Target, the flagellar assembly factor FliW from Actinomycetes: MSAATPETADVPVTEPAAVLTFLDPPPGLGHLDRFALTPIDGAGQLFTLRSVDSPETRLFLLDPEPFFPDYHPHLAAETLSRLGLDTAEQQPATVLVVVHPATEDHPHTANLLAPVVINPATAMAVQTLLEGDDWPLRAPLNAA

Starting binder, a nanobody: EVQLVESGGGLVQAGGSLRLSCVASGIKSMTGFMAWYRQPPGNERDWVATILGSYITYADSVKGRFTVSRDNAKNTLYLQMNSLEPEDTATYYCWDIFRDIWGQGTLVTVSS

The two are predicted to dock like this:
Amino acid sequence: MSAATPETADVPVTEPAAVLTFLDPPPGLGHLDRFALTPIDGAGQLFTLRSVDSPETRLFLLDPEPFFPDYHPHLAAETLSRLGLDTAEQQPATVLVVVHPATEDHPHTANLLAPVVINPATAMAVQTLLEGDDWPLRAPLNAA
Amino acid sequence: EVQLVESGGGLVQAGGSLRLSCVASGIKSMTGFMAWYRQPPGNERDWVATILGSYITYADSVKGRFTVSRDNAKNTLYLQMNSLEPEDTATYYCWDIFRDIWGQGTLVTVSS
């Protein structure tokens, strides 16, 4: 036996938590607007976000709460309206942040400036750039 | 080439303990974002534990019985398994999350 977990041993037949439809393709990802969001852990902190149409395109998303408990970004009313989250009876938006994996030169970081905002009822999503200087593009996750 | 190799599996009686090792080669150090999964015979691969730096989470079924730790000098991730039950029988895998590299697995069989 040469390869243990290759193409046929996809044993977490892990169903994605959602297939997200982005209102606009995320910056830098061209025309791709449909992504499978799949939890990596059962506690729901870390996810892969993988393009349905181009599966080699993959990002990591993180629930920021355990790492940045003060992260409560103000989402623009237009963003909420586009997502269908502008009524009092809607569930709160799900907010996840992109993780930039560490290199030899820097630690893992989270993009707190441009969260991915999701309507959990519809799976519509957008990556939105927050206004102002409150949140960094590269917040360290792990200082060593 | 980066590789992960699990070891330490075997046959153990219920109530017993095992320590699994996951050794990384081809890199200077693990990134600290790793996971343990297990695949019971004939079933899907189940999440066991995740390490994200110092933040460690466990599946409810193993919480209090299993402990994850690291030895960065040896590029090794450990899974200490105590109070083993027959339901813990599975092939155990480590995963380097950001490199998307899985080990080949080590079989744990817990006999009643």
């Amino acid at each position: 036996m040469s390869a243990a977990t290759p193409e046929t041993a996809d044993v977490p037949v892990t169903e994605p938590a959602a297939v997200l439809t982005f209102l606009d393709p995320p910056p830098g990802l061209g025309h791709l607007d449909r992504f499978a969001l799949t939890p990596i852990d059962g506690a729901g902190q870390l996810f892969t976000l993988r393009s349905v149409d181009s599966p080699e395109t993959r990002l990591f998303l993180l629930d920021p709460e355990p790492f940045f408990p003060d992260y409560h970004p103000h989402l623009a009313a237009e963003t909420l309206s586009r997502l269908g989250l502008d009524t009092a009876e809607q569930q709160p938006a799900t907010v996840l942040v992109v993780v930039h994996p560490a290199t030899e030169d820097h630690p893992h970081t989270a993009n707190l400036l441009a969260p991915v905002v999701i309507n959990p009822a519809t799976a519509m999503a957008v990556q939105t750039l927050l206004e102002g200087d409150d949140w960094p593009l590269r917040a360290p996750l792990n200082a060593a | 080439e980066v590789q992960l190799v699990e070891s330490g599996g075997g046959l153990v009686q219920a109530g017993g303990s095992l320590r699994l090792s996951c050794v990384a080669s081809g890199i200077k150090s693990m990134t600290g974002f790793m996971a343990w999964y297990r695949q019971p015979p004939g079933n899907e691969r189940d999440w066991v534990a995740t390490i994200l730096g110092s933040y460690i989470t466990y599946a409810d079924s193993v919480k209090g019985r299993f402990t994850v730790s690291r030895d960065n000098a040896k590029n090794t991730l450990y899974l200490q398994m105590n109070s083993l039950e027959p339901e813990d029988t599975a092939t155990y895998y480590c995963w380097d999350i950001f490199r998307d590299i899985w080990g080949q697995g080590t079989l744990v069989t817990v006999s009643s």

Numbering runs sequentially along each chain, not by an antibody scheme. The site spans FliW's I40–L46 stretch, F60, P66, F67 and residues from V99 to H108. The nanobody meets it with all three binding loops (CDRs) and part of its framework, and every swap is in the nanobody. All structures and binding outcomes here are computed, not measured.

## Candidate 1

How does predicted affinity change with F98W and D100E?

Prediction: It holds about steady, and the starting design remains the current lead. In CDR3, F98 rests against FliW's F60, V99, P101 and H108. Tryptophan trades H108 for the target's H100 and adds a backbone hydrogen bond to R58. E100 forms salt bridges with target R50 and R58, where aspartate had no lasting contact. However, the pose shifts and binder T57 leaves A43, perhaps cancelling the gains.

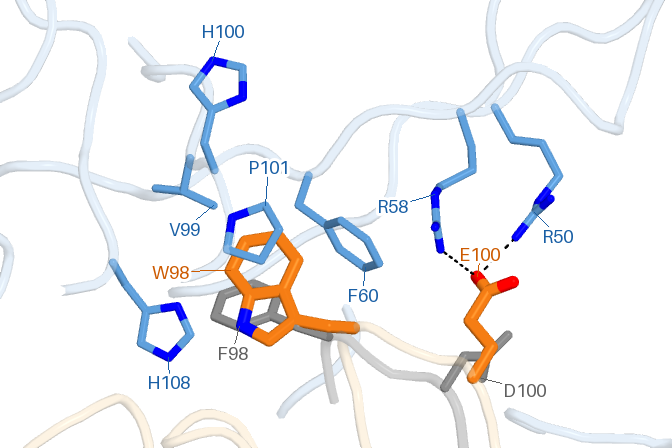
F98W and D100E near FliW's R50, R58, F60 and P101, with old side chains gray, new ones orange and target residues blue. In every panel, a dashed line is a polar contact in that particular model; some don't hold up in repeat predictions, and the text doesn't count them.

## Candidate 2

Are T50Y, G53N and S54N harmful or helpful to the complex?

Prediction: Harmful, so the lead stays. In CDR2, position 50 moves from FliW's D41 to I40, N53 hydrogen-bonds to the N142 backbone, and N54 only grazes A144. The binder shifts: F98 gains L46, but Y37 loses its hydrogen bond to I40 and Y55 loses F67. The bulky tyrosine may force this rearrangement.

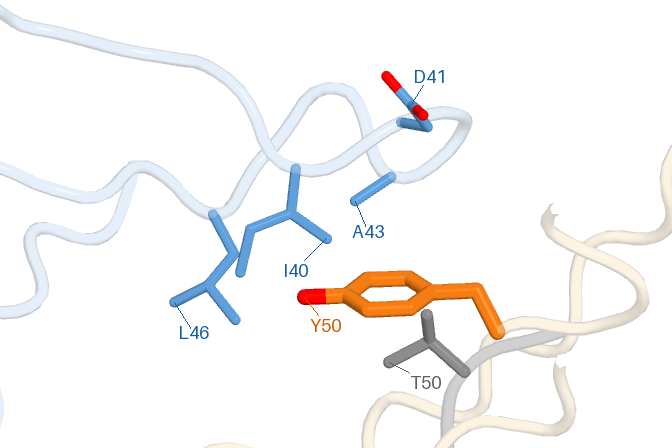
T50Y beside FliW's I40, D41, A43 and L46.

## Candidate 3

Do T57N and I97V cost anything in binding?

Prediction: Yes, binding weakens, and neither is kept. In the lead, T57 touches FliW's A43, while I97 sits against I40 and L46. Shortening isoleucine could loosen that hydrophobic fit, but the variant cannot be placed reliably, so the cause is uncertain.

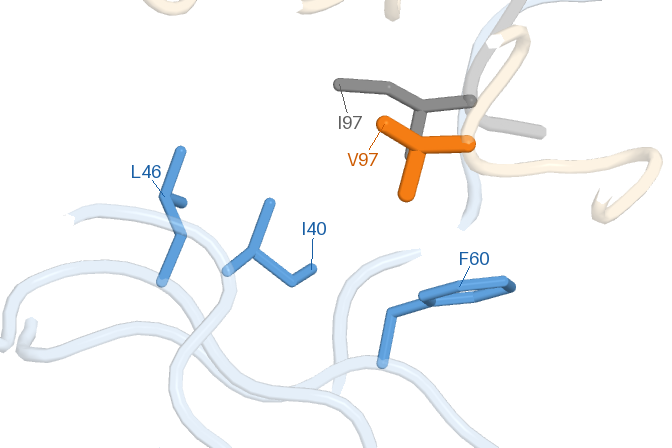
I97V with FliW's I40, L46 and F60.

## Candidate 4

How does the G53T, S54D variant bind compared with the current lead?

Prediction: More tightly, and it becomes the lead. Glycine only brushes FliW's N142, whereas T53 lies against L141 and N142 and hydrogen-bonds to the L141 backbone. D54 hardly reaches A144. The new side chain at 53 is the likelier contributor, though the swaps come together and the pose shifts.

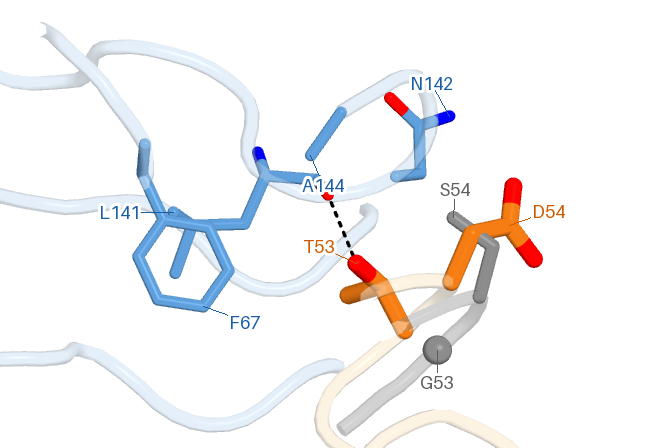
G53T and S54D near FliW's L141, N142 and A144.

## Candidate 5

What happens to predicted affinity with F98K and D100S?

Prediction: It falls sharply, and both are dropped. No dependable binding arrangement emerges. D100 has no stable contact to lose, but F98 covers FliW's F60, V99, P101 and H108. A charged lysine probably suits this largely nonpolar patch poorly.

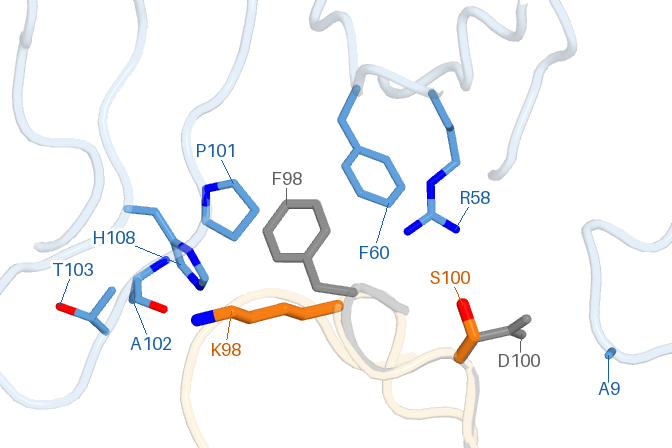
F98K and D100S, laid onto the earlier design's pose, near FliW's R58, F60, P101 and H108.

## Candidate 6

Do L52W, T53V and W95L help or harm the complex?

Prediction: They harm it severely, and the lead stands. They alter three contacts: L52 with FliW's L46 and F67, T53 with L141 and N142, and CDR3's W95 with I40. Tryptophan may crowd position 52, and leucine may underfill 95. With the variant's placement unresolved, no single swap can be blamed.

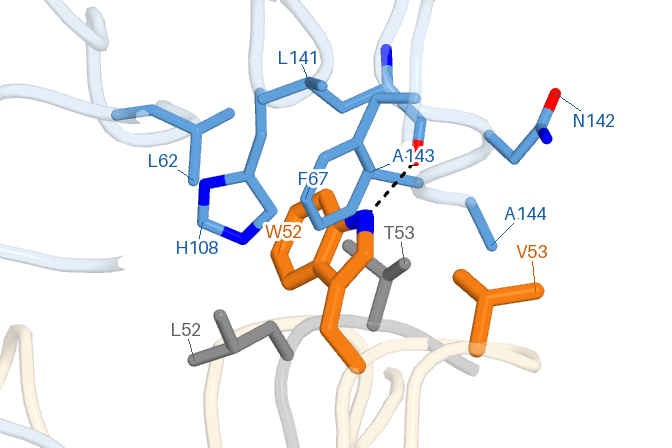
L52W and T53V near FliW's F67, L141 and N142.

## Candidate 7

Is there a binding cost to T50K and T57K?

Prediction: Yes, a large one, and neither is retained. The threonines touch FliW's D41 and A43. Lysine might seem a natural partner for D41, but no convincing complex forms. Two long, charged side chains may not fit so close to this loop.

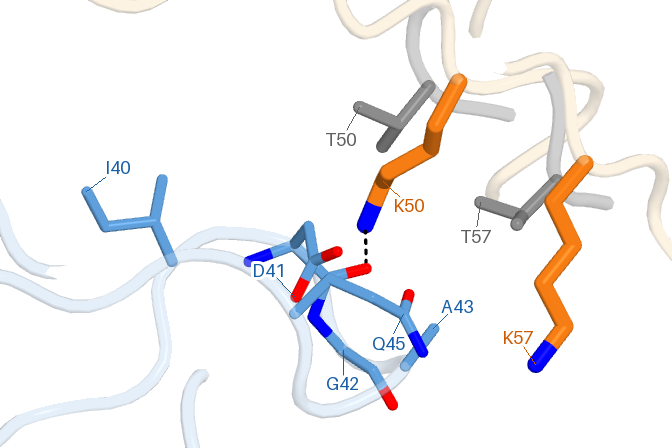
T50K and T57K along FliW's I40, D41, G42 and A43.

## Candidate 8

How does the T31D, Y55V, F98M variant compare with the current lead?

Prediction: It binds more tightly and takes over as lead. In CDR1, T31 by now only skims FliW's H108, while D31 presses against it and forms a hydrogen bond. V55 gives up Q45 but keeps P66 and F67, and flexible, nonpolar M98 keeps phenylalanine's partners. The H108 bond is the clearest addition, though its contribution is not isolated.

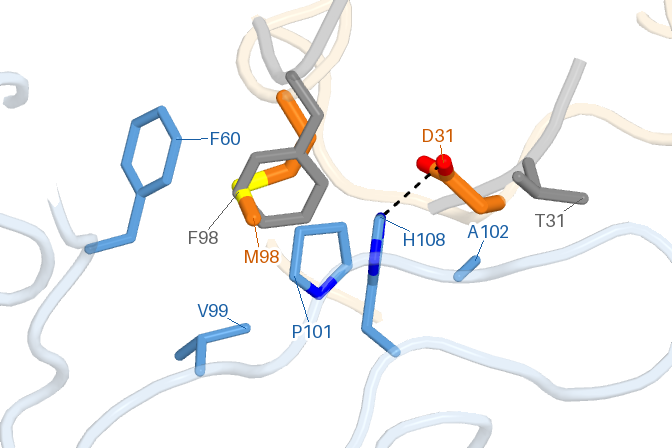
F98M and T31D near FliW's F60, V99, P101 and H108.

## Candidate 9

How does predicted affinity respond to T57E and W95A?

Prediction: It falls, so the lead is unchanged. E57 still touches FliW's A43, but alanine loses tryptophan's contacts with P12 and I40. As the pose shifts, binder R45 picks up P12, while D31 loses H108 and L52 loses L46. Removing the large ring plausibly unseats the binder, though glutamate near the target's D41 could also hurt.

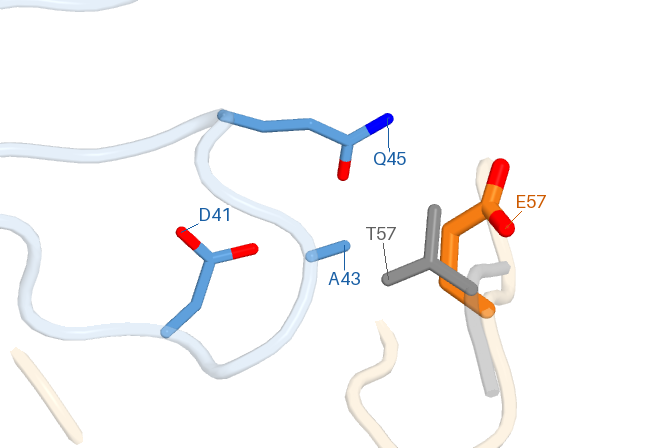
T57E near FliW's D41, A43 and Q45.

## Candidate 10

Are L52M and V55M helpful or harmful?

Prediction: Harmful, and both are discarded. The methionines preserve the contacts with FliW's L46, P66 and F67, and M52 adds Q45. Elsewhere, D31 loses hold of H108. That loss may matter, or compact branched side chains may simply fit here better than flexible ones.

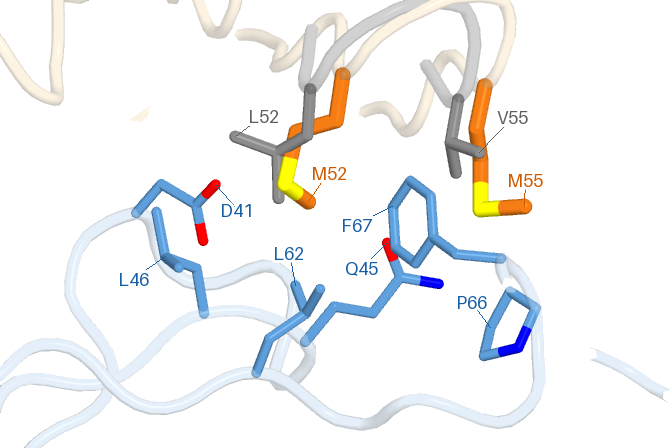
L52M and V55M with FliW's Q45, L46, P66 and F67.

## Candidate 11

Do D31S and M98F cost any binding?

Prediction: No, binding roughly holds, and the lead stays. F98 meets the same FliW residues as methionine, suggesting that either suits the patch. S31 loses the hydrogen bond and scarcely reaches H108, and V55 loses P66. The contacts do not explain why these losses are tolerated.

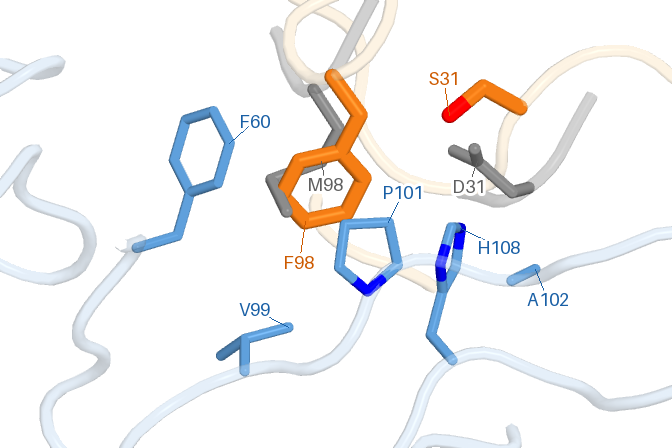
M98F and D31S near FliW's F60, V99, P101 and H108.

## Candidate 12

How does the D54L, M98F variant bind relative to the current lead?

Prediction: More weakly, so it is set aside. Position 98 again keeps its partners, and both aspartate and leucine at 54 only graze FliW's C-terminal end. Since M98F was tolerated alongside D31S, suspicion falls on D54L, which may leave a hydrophobic side chain exposed. The contacts alone give no explanation.

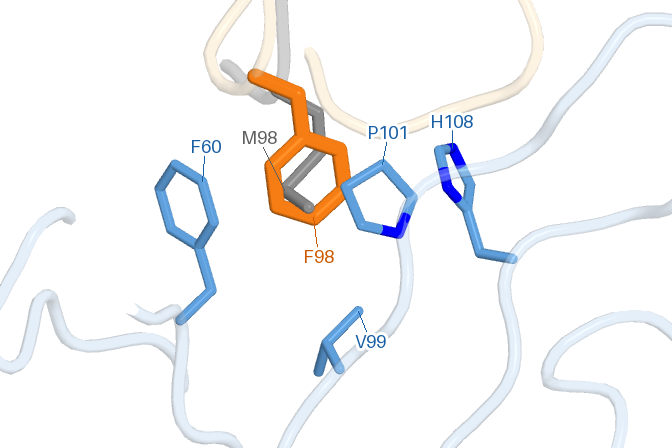
M98F against FliW's F60, V99, P101 and H108.

## Candidate 13

What do F33T and L52M do to predicted affinity?

Prediction: It drops steeply, and the lead remains. The variant finds no trustworthy position on the target. In the lead, CDR1's F33 spans FliW's L46, H108 and L141, a reach that threonine is unlikely to match. L52M kept its L46 and F67 contacts in candidate 10, so losing the ring is the likelier problem.

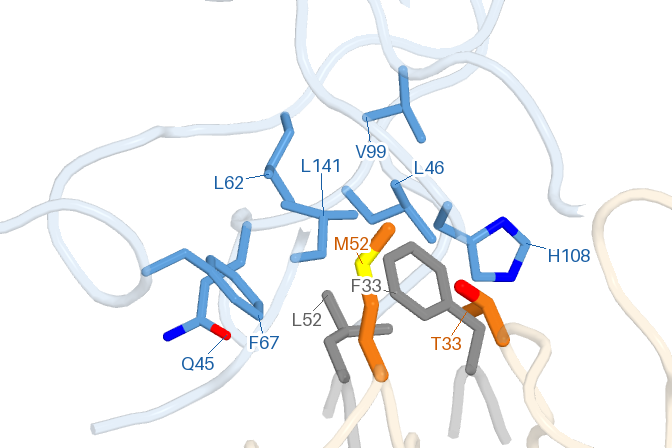
L52M and F33T among FliW's L46, F67, H108 and L141.

## Candidate 14

Do D31V and D100H harm or help the complex?

Prediction: They harm it, and neither is carried forward. Binder H100 hydrogen-bonds to FliW's R58 and touches F60, where aspartate merely brushed T5, and F33 gains V99. Valine, whose side chain cannot hydrogen-bond, loses H108. Position 31 may prefer a polar residue, although candidate 11 shows that the bond itself can be spared.

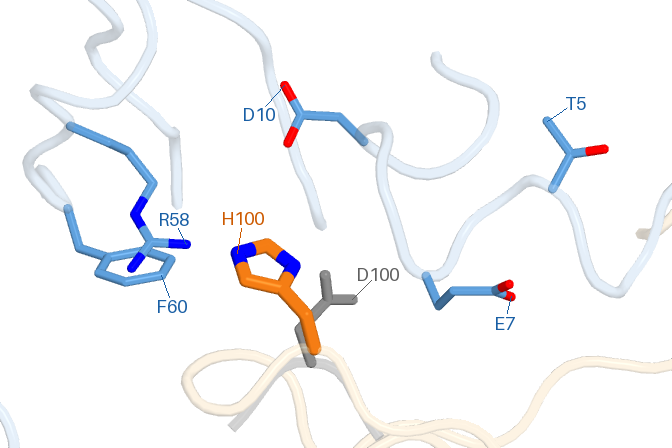
D100H near FliW's T5, R58 and F60.

## Candidate 15

Do D31S and T53I cost anything in binding?

Prediction: No, binding improves, and this becomes the lead. Here S31 keeps the hydrogen bond to FliW's H108. I53 retains L141 and N142 and extends to A143, while F33 gains V99. The larger nonpolar surface at 53 is a plausible reason, though T53I is never tried alone.

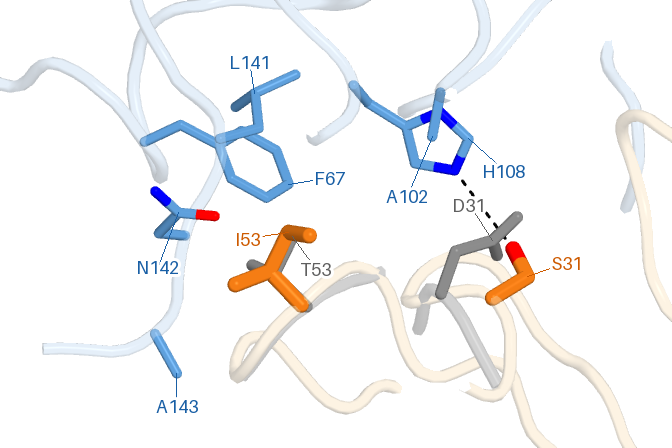
T53I and D31S with FliW's H108, L141, N142 and A143.

## What FliW wants from a binder

Candidate 15 is the best design overall: EVQLVESGGGLVQAGGSLRLSCVASGIKSMSGFMAWYRQPPGNERDWVATILIDVITYADSVKGRFTVSRDNAKNTLYLQMNSLEPEDTATYYCWDIMRDIWGQGTLVTVSS

It differs from the start by T31S, G53I, S54D, Y55V and F98M. Its predicted binding is far stronger, and its interface is modelled with confidence.

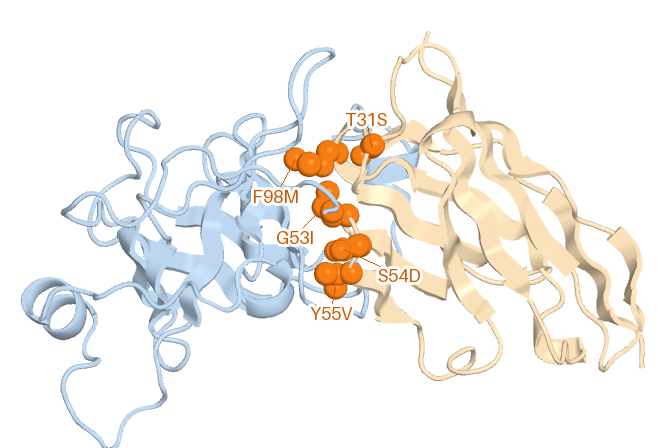
The final complex, with FliW pale blue, the nanobody pale orange and side chains that differ from the start as orange spheres.

The predictions favor a broad, mostly hydrophobic interface, though grouped swaps make each position's preference an inference. It rests on aromatic F33 against FliW's L46, V99 and H108, a large W95 and branched I97 against I40, and methionine or phenylalanine at 98 over F60, V99 and P101. In CDR2, branched L52 and V55 meet F67, while isoleucine at 53 covers L141 to A143.

Among polar residues, the predictions favor serine or aspartate at 31 beside FliW's H108, small threonines at 50 and 57 along D41 to A43, and aspartate at 54 on the rim. Framework Y37, R45 and W47, never varied, hold the target's P12 and I40 to A43.

They argue against shrinking binder residues 33, 95 or 97, enlarging 50 or 52, and placing lysine at 50, 57 or 98. Nor do extra contacts guarantee progress: neither variant that reaches FliW's R58 from position 100 improves predicted binding.